Fitting a minibinder to the loops of a polyketide cyclase

Loops rich in proline and glycine give a binder little to hold: small nonpolar rings and exposed backbone, interspersed with charged side chains that are already well solvated by water. This site on a polyketide cyclase from Nocardioidaceae combines such loops with short stretches of helix and strand.

The target sequence: MRTFTVLPGRPHTWPGMPPAARTVTEFLSRVRVTGDAAAAEQLMGTSVPAHQHLAERDETVVRTPREYAAHVRDMLEDHGPFRFEVDELLVEQDHVFVRWLQHGRLTTGGPDAPGRPLREAGSAVYHVAHGRIQEYWIQLDRLGDQLQR

The starting binder, 94 residues long: MRREAREYVRFAERALEVVSRKTGADPEVLRSAVEFAAAKNLRRAERYGLTLERFPLGFYRDLRDNVEILMPDDEILRRFLEELIAEARERLRR

In silico complex, binder last:
Amino acid sequence: MRTFTVLPGRPHTWPGMPPAARTVTEFLSRVRVTGDAAAAEQLMGTSVPAHQHLAERDETVVRTPREYAAHVRDMLEDHGPFRFEVDELLVEQDHVFVRWLQHGRLTTGGPDAPGRPLREAGSAVYHVAHGRIQEYWIQLDRLGDQLQR
Amino acid sequence: MRREAREYVRFAERALEVVSRKTGADPEVLRSAVEFAAAKNLRRAERYGLTLERFPLGFYRDLRDNVEILMPDDEILRRFLEELIAEARERLRR
Repeated sequence: MRTFTVLPGRPHTWPGMPPAARTVTEFLSRVRVTGDAAAAEQLMGTSVPAHQHLAERDETVVRTPREYAAHVRDMLEDHGPFRFEVDELLVEQDHVFVRWLQHGRLTTGGPDAPGRPLREAGSAVYHVAHGRIQEYWIQLDRLGDQLQR
Repeated sequence: MRREAREYVRFAERALEVVSRKTGADPEVLRSAVEFAAAKNLRRAERYGLTLERFPLGFYRDLRDNVEILMPDDEILRRFLEELIAEARERLRR
């Protein structure tokens, strides 16, 4: 079973799930959709390269767990809250591939405007060691955000 | 935490308790929705000087919007939040 919904604090589990998958599903529910710094310190290595494949350029940004949690909180302020619908999760040894549709809010108008629903497809490969994310490669479809503005 | 911010946090925590009990919504997911709504309305209060009297309407509207993202199929929760919005709006008309 590889399709599931990620919500705050509710990690997806299944019988026999590999340790690497456990780390990633906990990361998704406790860090990626919440920005919880304490959870990030438990689930991420001390210096994590994020290899970002952007339309304009490829970029690697290295973050500590605290910096990553702050980055998530910035995204949540702009577009949150998040609900991820995971369409696929694949595990090969210590690497976990996840493909998802992220639900959030597209900010429009002034401070009293409700905003519009935002849906953004994404995928990442996470390298897990010692129960922690050490490095990952991520792609996001940012065109949908621009076209919906 | 500033005194005003503490009062807003207490309001949000009580709202979480009431909404969770009245609707049966998952309190862990609902907490996330409540926290985002409270933070947004605290920033509005700080920026525009909004009082605690006006905080509930904005808070409940944002909470409803967050719930629509997080729990779009929970009709009991949505309807209860619409009732809270209507009550808060009516209170401001007085």

All structures and binding changes here come from computational prediction, and none from laboratory measurement.

In the starting model, the binder's second helix runs past target Pro8, Leu76, Glu77 and Pro111, while its third helix lies against target Pro81 and Arg105. Each variant is built on and compared with the reference, meaning the best design so far.

What does D26S+I69L do? Prediction: binding is much weaker. In the reference, binder loop residue Asp26 forms a salt bridge with target Arg10, and Ile69 in helix 3 nestles against target Pro81 and the His103 to Arg105 strand. The variant cannot be placed reliably, so neither substitution can be singled out.

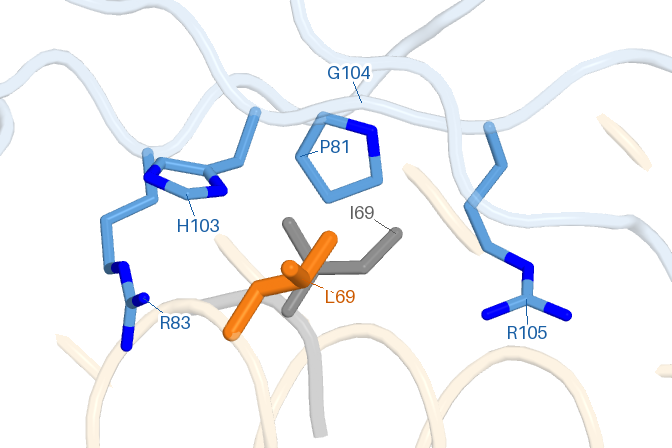
I69L near target Pro81, His103 and Arg105, with the old side chain gray, the new one orange and target residues blue. The close-ups each come from a single predicted structure, whose polar contacts are dashed; the text goes by what most predictions agree on, which may be fewer bonds.

How does E28L+L70A fare? Prediction: it is strongly disfavored by the calculation, with no dependable bound model. Binder Glu28 in helix 2 originally touches target Gly9, and Leu70 in helix 3 rests on target Pro81. Alanine may be too short to cover that ring, though either substitution could be responsible.

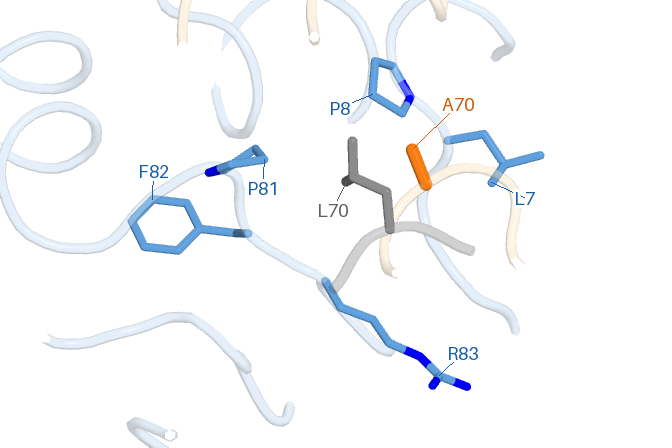
L70A beside target Leu7, Pro8 and Pro81.

What about N41A+D65E? Prediction: the effect is positive, and both substitutions enter the reference. Binder position 41 in helix 2 has no lasting target contact either way. In helix 3, Asp65 only grazes target Arg105 and Pro114, whereas Glu65 forms a salt bridge with Arg105 and a hydrogen bond to the target's Gly115 backbone. The extra methylene plausibly supplies the reach, although D65E is not tested alone.

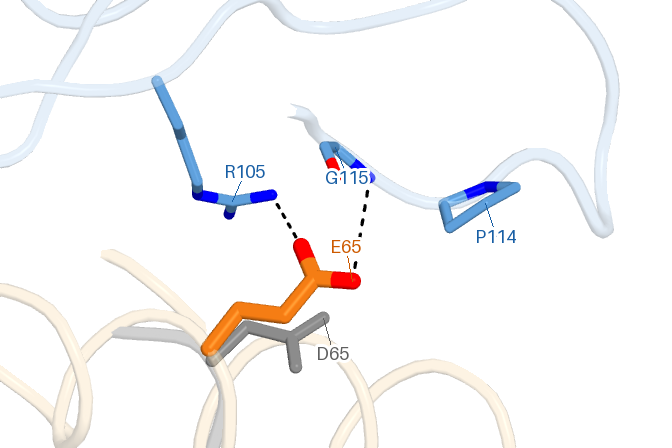
D65E with target Arg105, Pro114 and Gly115.

Does L70I change anything? Prediction: this is expected to be a much weaker binder. Binder Leu70 contacts target Leu7 and Pro81, but the isoleucine variant has no trustworthy placement. The two residues are isomers, which suggests that shape matters here as well as hydrophobicity.

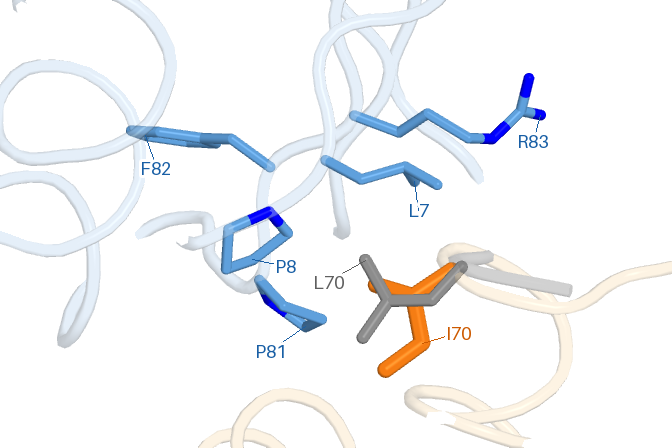
L70I near target Leu7, Pro8 and Pro81.

What follows from R61K+N66R, both in helix 3? Prediction: the pair is strongly deleterious, and its bound arrangement is uncertain. In the reference, binder Arg61 engages both the charge and the backbone of target Asp112, while Asn66 touches target Pro81 and hydrogen-bonds to Arg105. An arginine at 66 might crowd and repel that target arginine.

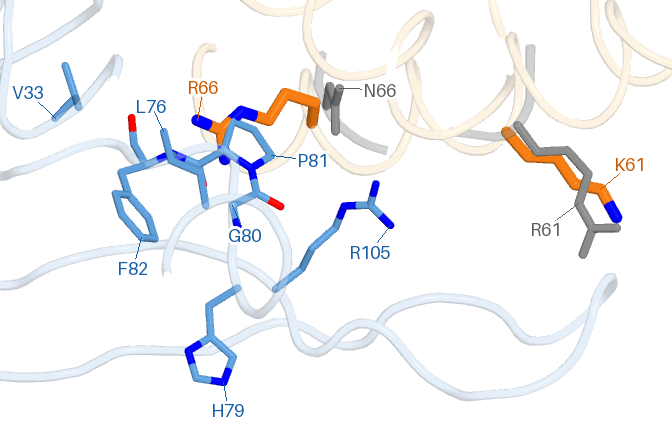
R61K+N66R laid onto the earlier pose, near target Leu76, Pro81 and Arg105.

And L70E+P72E? Prediction: the effect is strongly negative, and no convincing complex emerges. Binder Leu70 had covered target Leu7 and Pro81, with loop residue Pro72 against target Arg83. Burying a carboxylate on a nonpolar patch is probably costly, and removing proline may also loosen the loop.

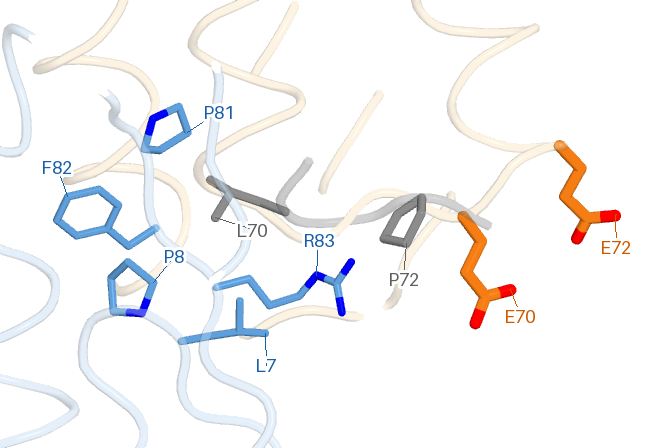
L70E+P72E laid onto the earlier pose, beside target Leu7, Pro81 and Arg83.

What happens with S32L+F36L in helix 2? Prediction: binding is stronger, and both are carried forward. Binder position 32 still meets target Pro8, and 36 still meets target Leu76 and Pro81. Binder Val29 shifts from target Leu7 to Pro8, and binder Leu70 also leaves Leu7. A better nonpolar fit is possible, but the contacts show no clear cause.

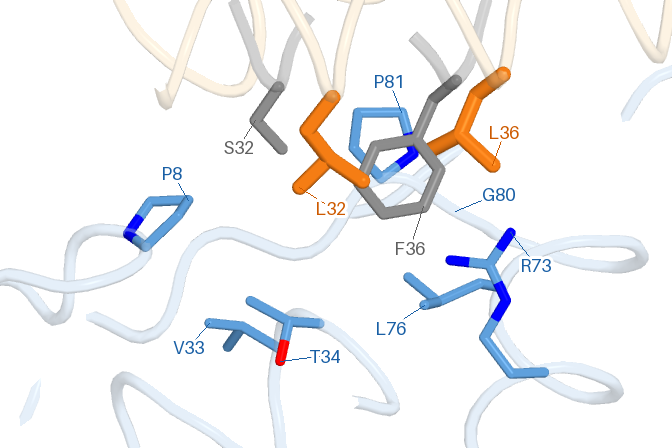
S32L+F36L among target Pro8, Val33, Leu76 and Pro81.

How does Y48R+N66G compare? Prediction: the calculation disfavors it. Binder Tyr48 in helix 2 lies along target Gly110 and Pro111 and hydrogen-bonds to the Gly109 backbone, while arginine finds no stable partner. Binder Gly66 gives up asparagine's bond to target Arg105 and only brushes Pro81. Neighboring packing is lost too, including binder Leu50 against target Pro111.

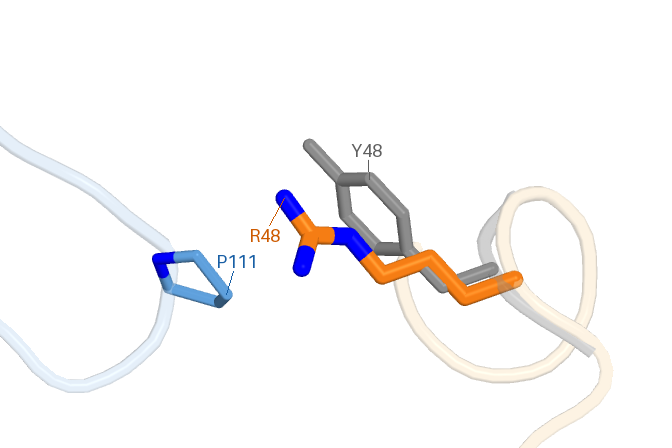
Y48R near target Pro111, with the old binder laid onto the new pose.

What is the effect of K40M+R54L? Prediction: binding is weaker. In helix 2, binder Lys40 sits near the like charge of target Arg105 but hydrogen-bonds to target Thr107 and the Gly80 backbone. Methionine trades those bonds for packing against Arg105. In helix 3, Leu54 loses arginine's salt bridge to target Asp112, and binder Glu65 loses its polar links. These losses apparently outweigh gains such as a bridge from binder Arg43 to target Asp78.

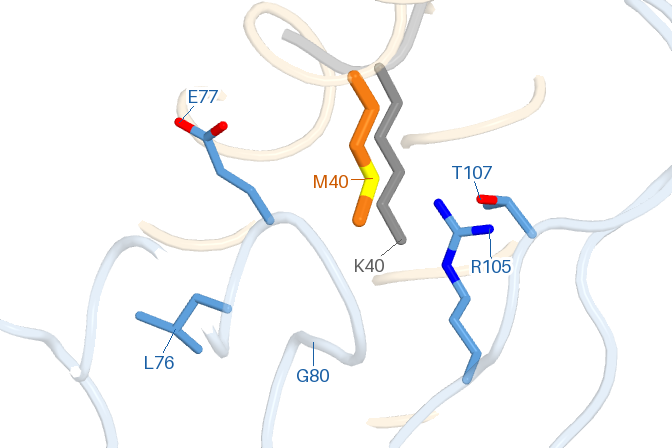
K40M with target Gly80, Arg105 and Thr107.

What do the loop substitutions D26N+M71Y bring? Prediction: they are beneficial together and join the reference. Binder Asn26 gives up the salt bridge to target Arg10 and merely skims Pro8. Binder Tyr71 reaches target Leu7, where methionine had no persistent contact. The added aromatic packing may more than repay the lost charge pair.

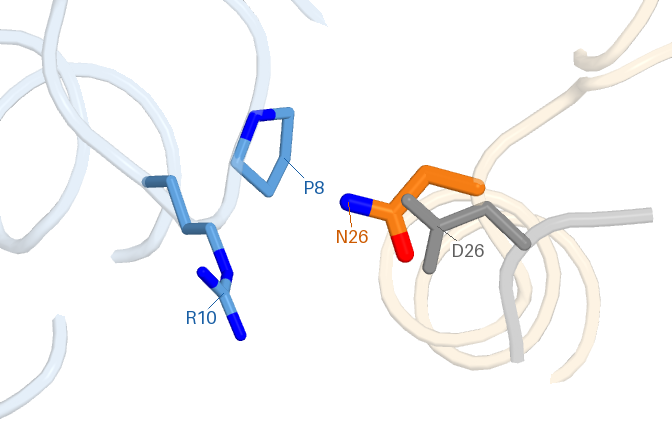
D26N near target Pro8 and Arg10.

Where does E65A+L70F lead? Prediction: the effect is negative. Binder Phe70 keeps target Leu7 and Pro81 and adds Pro8. Binder Ala65 still touches target Arg105 but cannot make the salt bridge or the bond to Gly115. Those polar losses may dominate, though phenylalanine could also fit poorly.

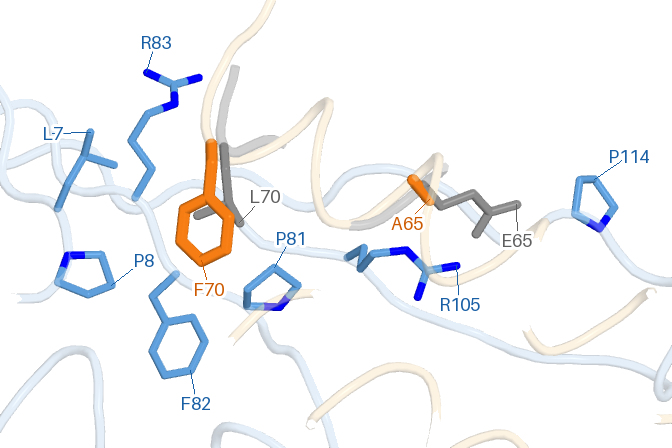
E65A+L70F with target Leu7, Pro8, Pro81 and Arg105.

Does E28D matter? Prediction: it is expected to give a weaker binder. Neither acid at binder position 28 holds a target contact in these models. Binder Tyr48 loses its bond to target Gly109, but nothing local explains the result.

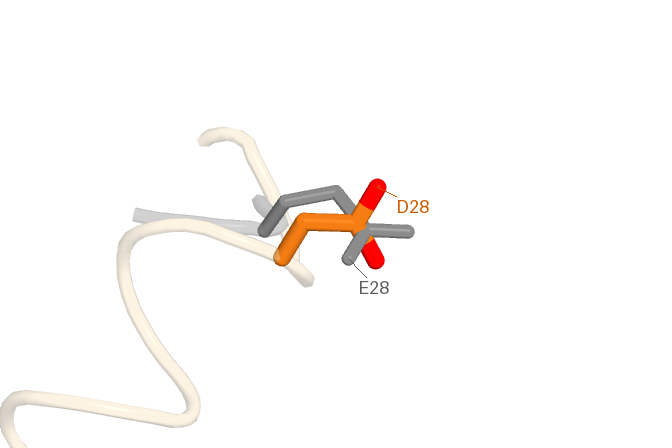
E28D, with no target residue close enough to draw.

What does L32Q do? Prediction: it is favored by the calculation and becomes the reference. Binder Leu32 leans on target Pro8, whereas glutamine hydrogen-bonds to the backbone of target Val33. With only one substitution, the gain belongs to this position, probably because the amide satisfies an exposed backbone group.

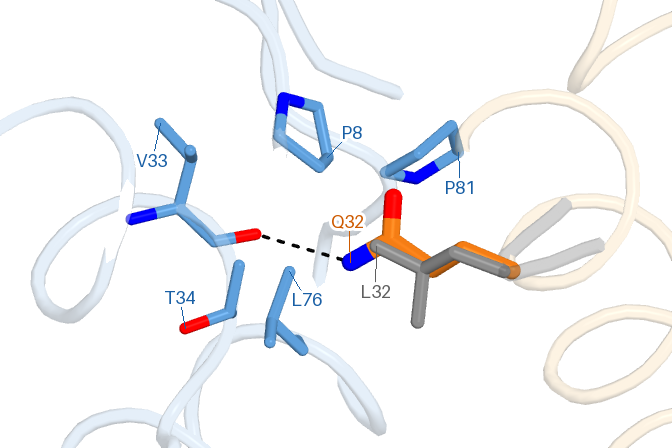
L32Q near target Pro8, Val33 and Thr34.

How about P72Y? Prediction: binding is much weaker. Tyrosine contacts target Arg83 just as proline does, but binder Leu70 and Tyr71 both lose target Leu7. Proline's constrained backbone may be what holds these neighbors in position.

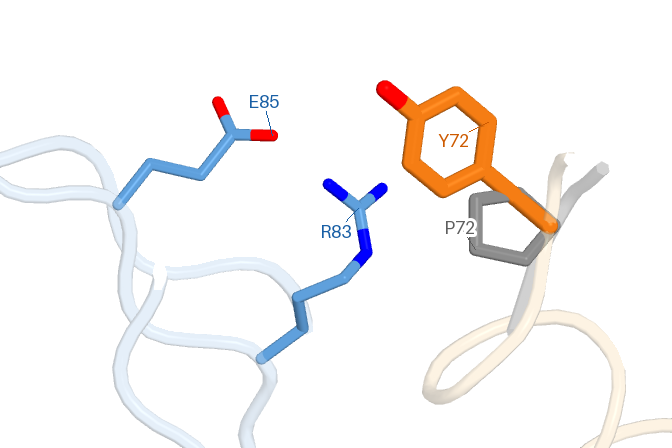
P72Y beside target Arg83 and Glu85.

What if L36F+E65D restores two starting residues? Prediction: the pair is strongly deleterious. Binder Phe36 retains target Leu76 and Pro81, and Asp65 still bridges to target Arg105 but misses Gly115. Binder Gln32 also loses its bond to target Val33. The lost backbone bonds may matter, though the two substitutions' shares are unknown.

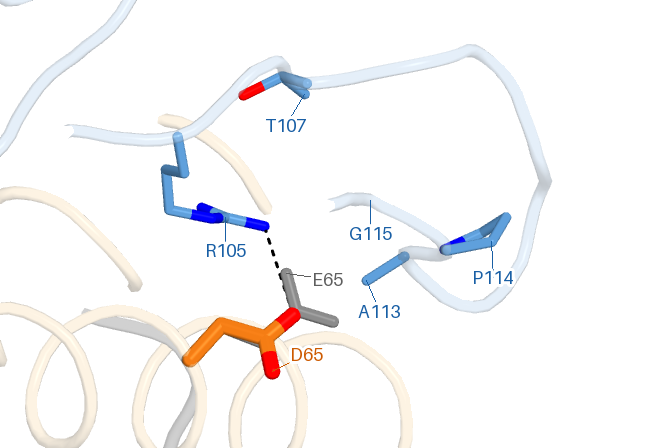
E65D with target Arg105, Pro114 and Gly115.

What comes of D62V+Y71I? Prediction: the effect is strongly negative, leaving no reliable binding geometry. In the reference, binder Asp62 in helix 3 pairs with target Arg105, and Tyr71 covers target Leu7. Valine cannot form that salt bridge, and isoleucine may lack tyrosine's reach.

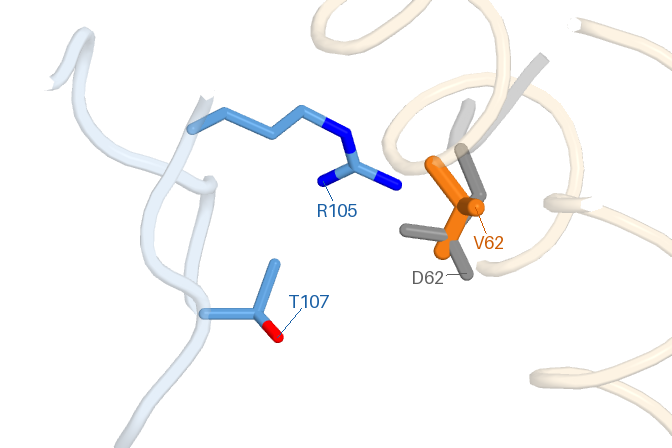
D62V laid onto the earlier pose, near target Arg105 and Thr107.

The best design overall is the reference that emerges from L32Q. It carries D26N+S32Q+F36L+N41A+D65E+M71Y relative to the start, its predicted binding is much stronger, and its interface is modelled with confidence.

Its sequence: MRREAREYVRFAERALEVVSRKTGANPEVLRQAVELAAAKALRRAERYGLTLERFPLGFYRDLRENVEILYPDDEILRRFLEELIAEARERLRR

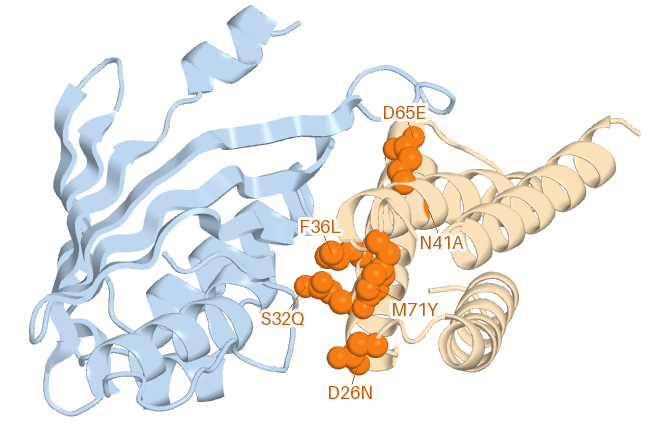
The final complex, with the target pale blue, the binder pale orange and side chains that differ from the start as orange spheres.

The predictions favor a nonpolar patch of the proper shape over target Leu7, Pro8, Leu76 and Pro81, supplied by binder Val29, Leu36, Ile69, Leu70 and Tyr71, with Pro72 probably bracing the loop. Around target Arg105 they favor acids and an amide: binder Asp62, Asn66 and a glutamate at 65 long enough to reach the Gly115 backbone too.

Further out, the favored design offers hydrogen bonds from binder Gln32, Lys40, Arg44 and Tyr48, mostly to target backbone, and salt bridges from binder Arg43 and Arg54 to target Glu77 and Asp112. The clearest things to avoid are isoleucine at binder position 70, tyrosine at 72 and, less severely, aspartate at 28. Paired substitutions also argue against other replacements of Leu70, shortening Glu65, or trading the polar partners around target Arg105 for nonpolar side chains.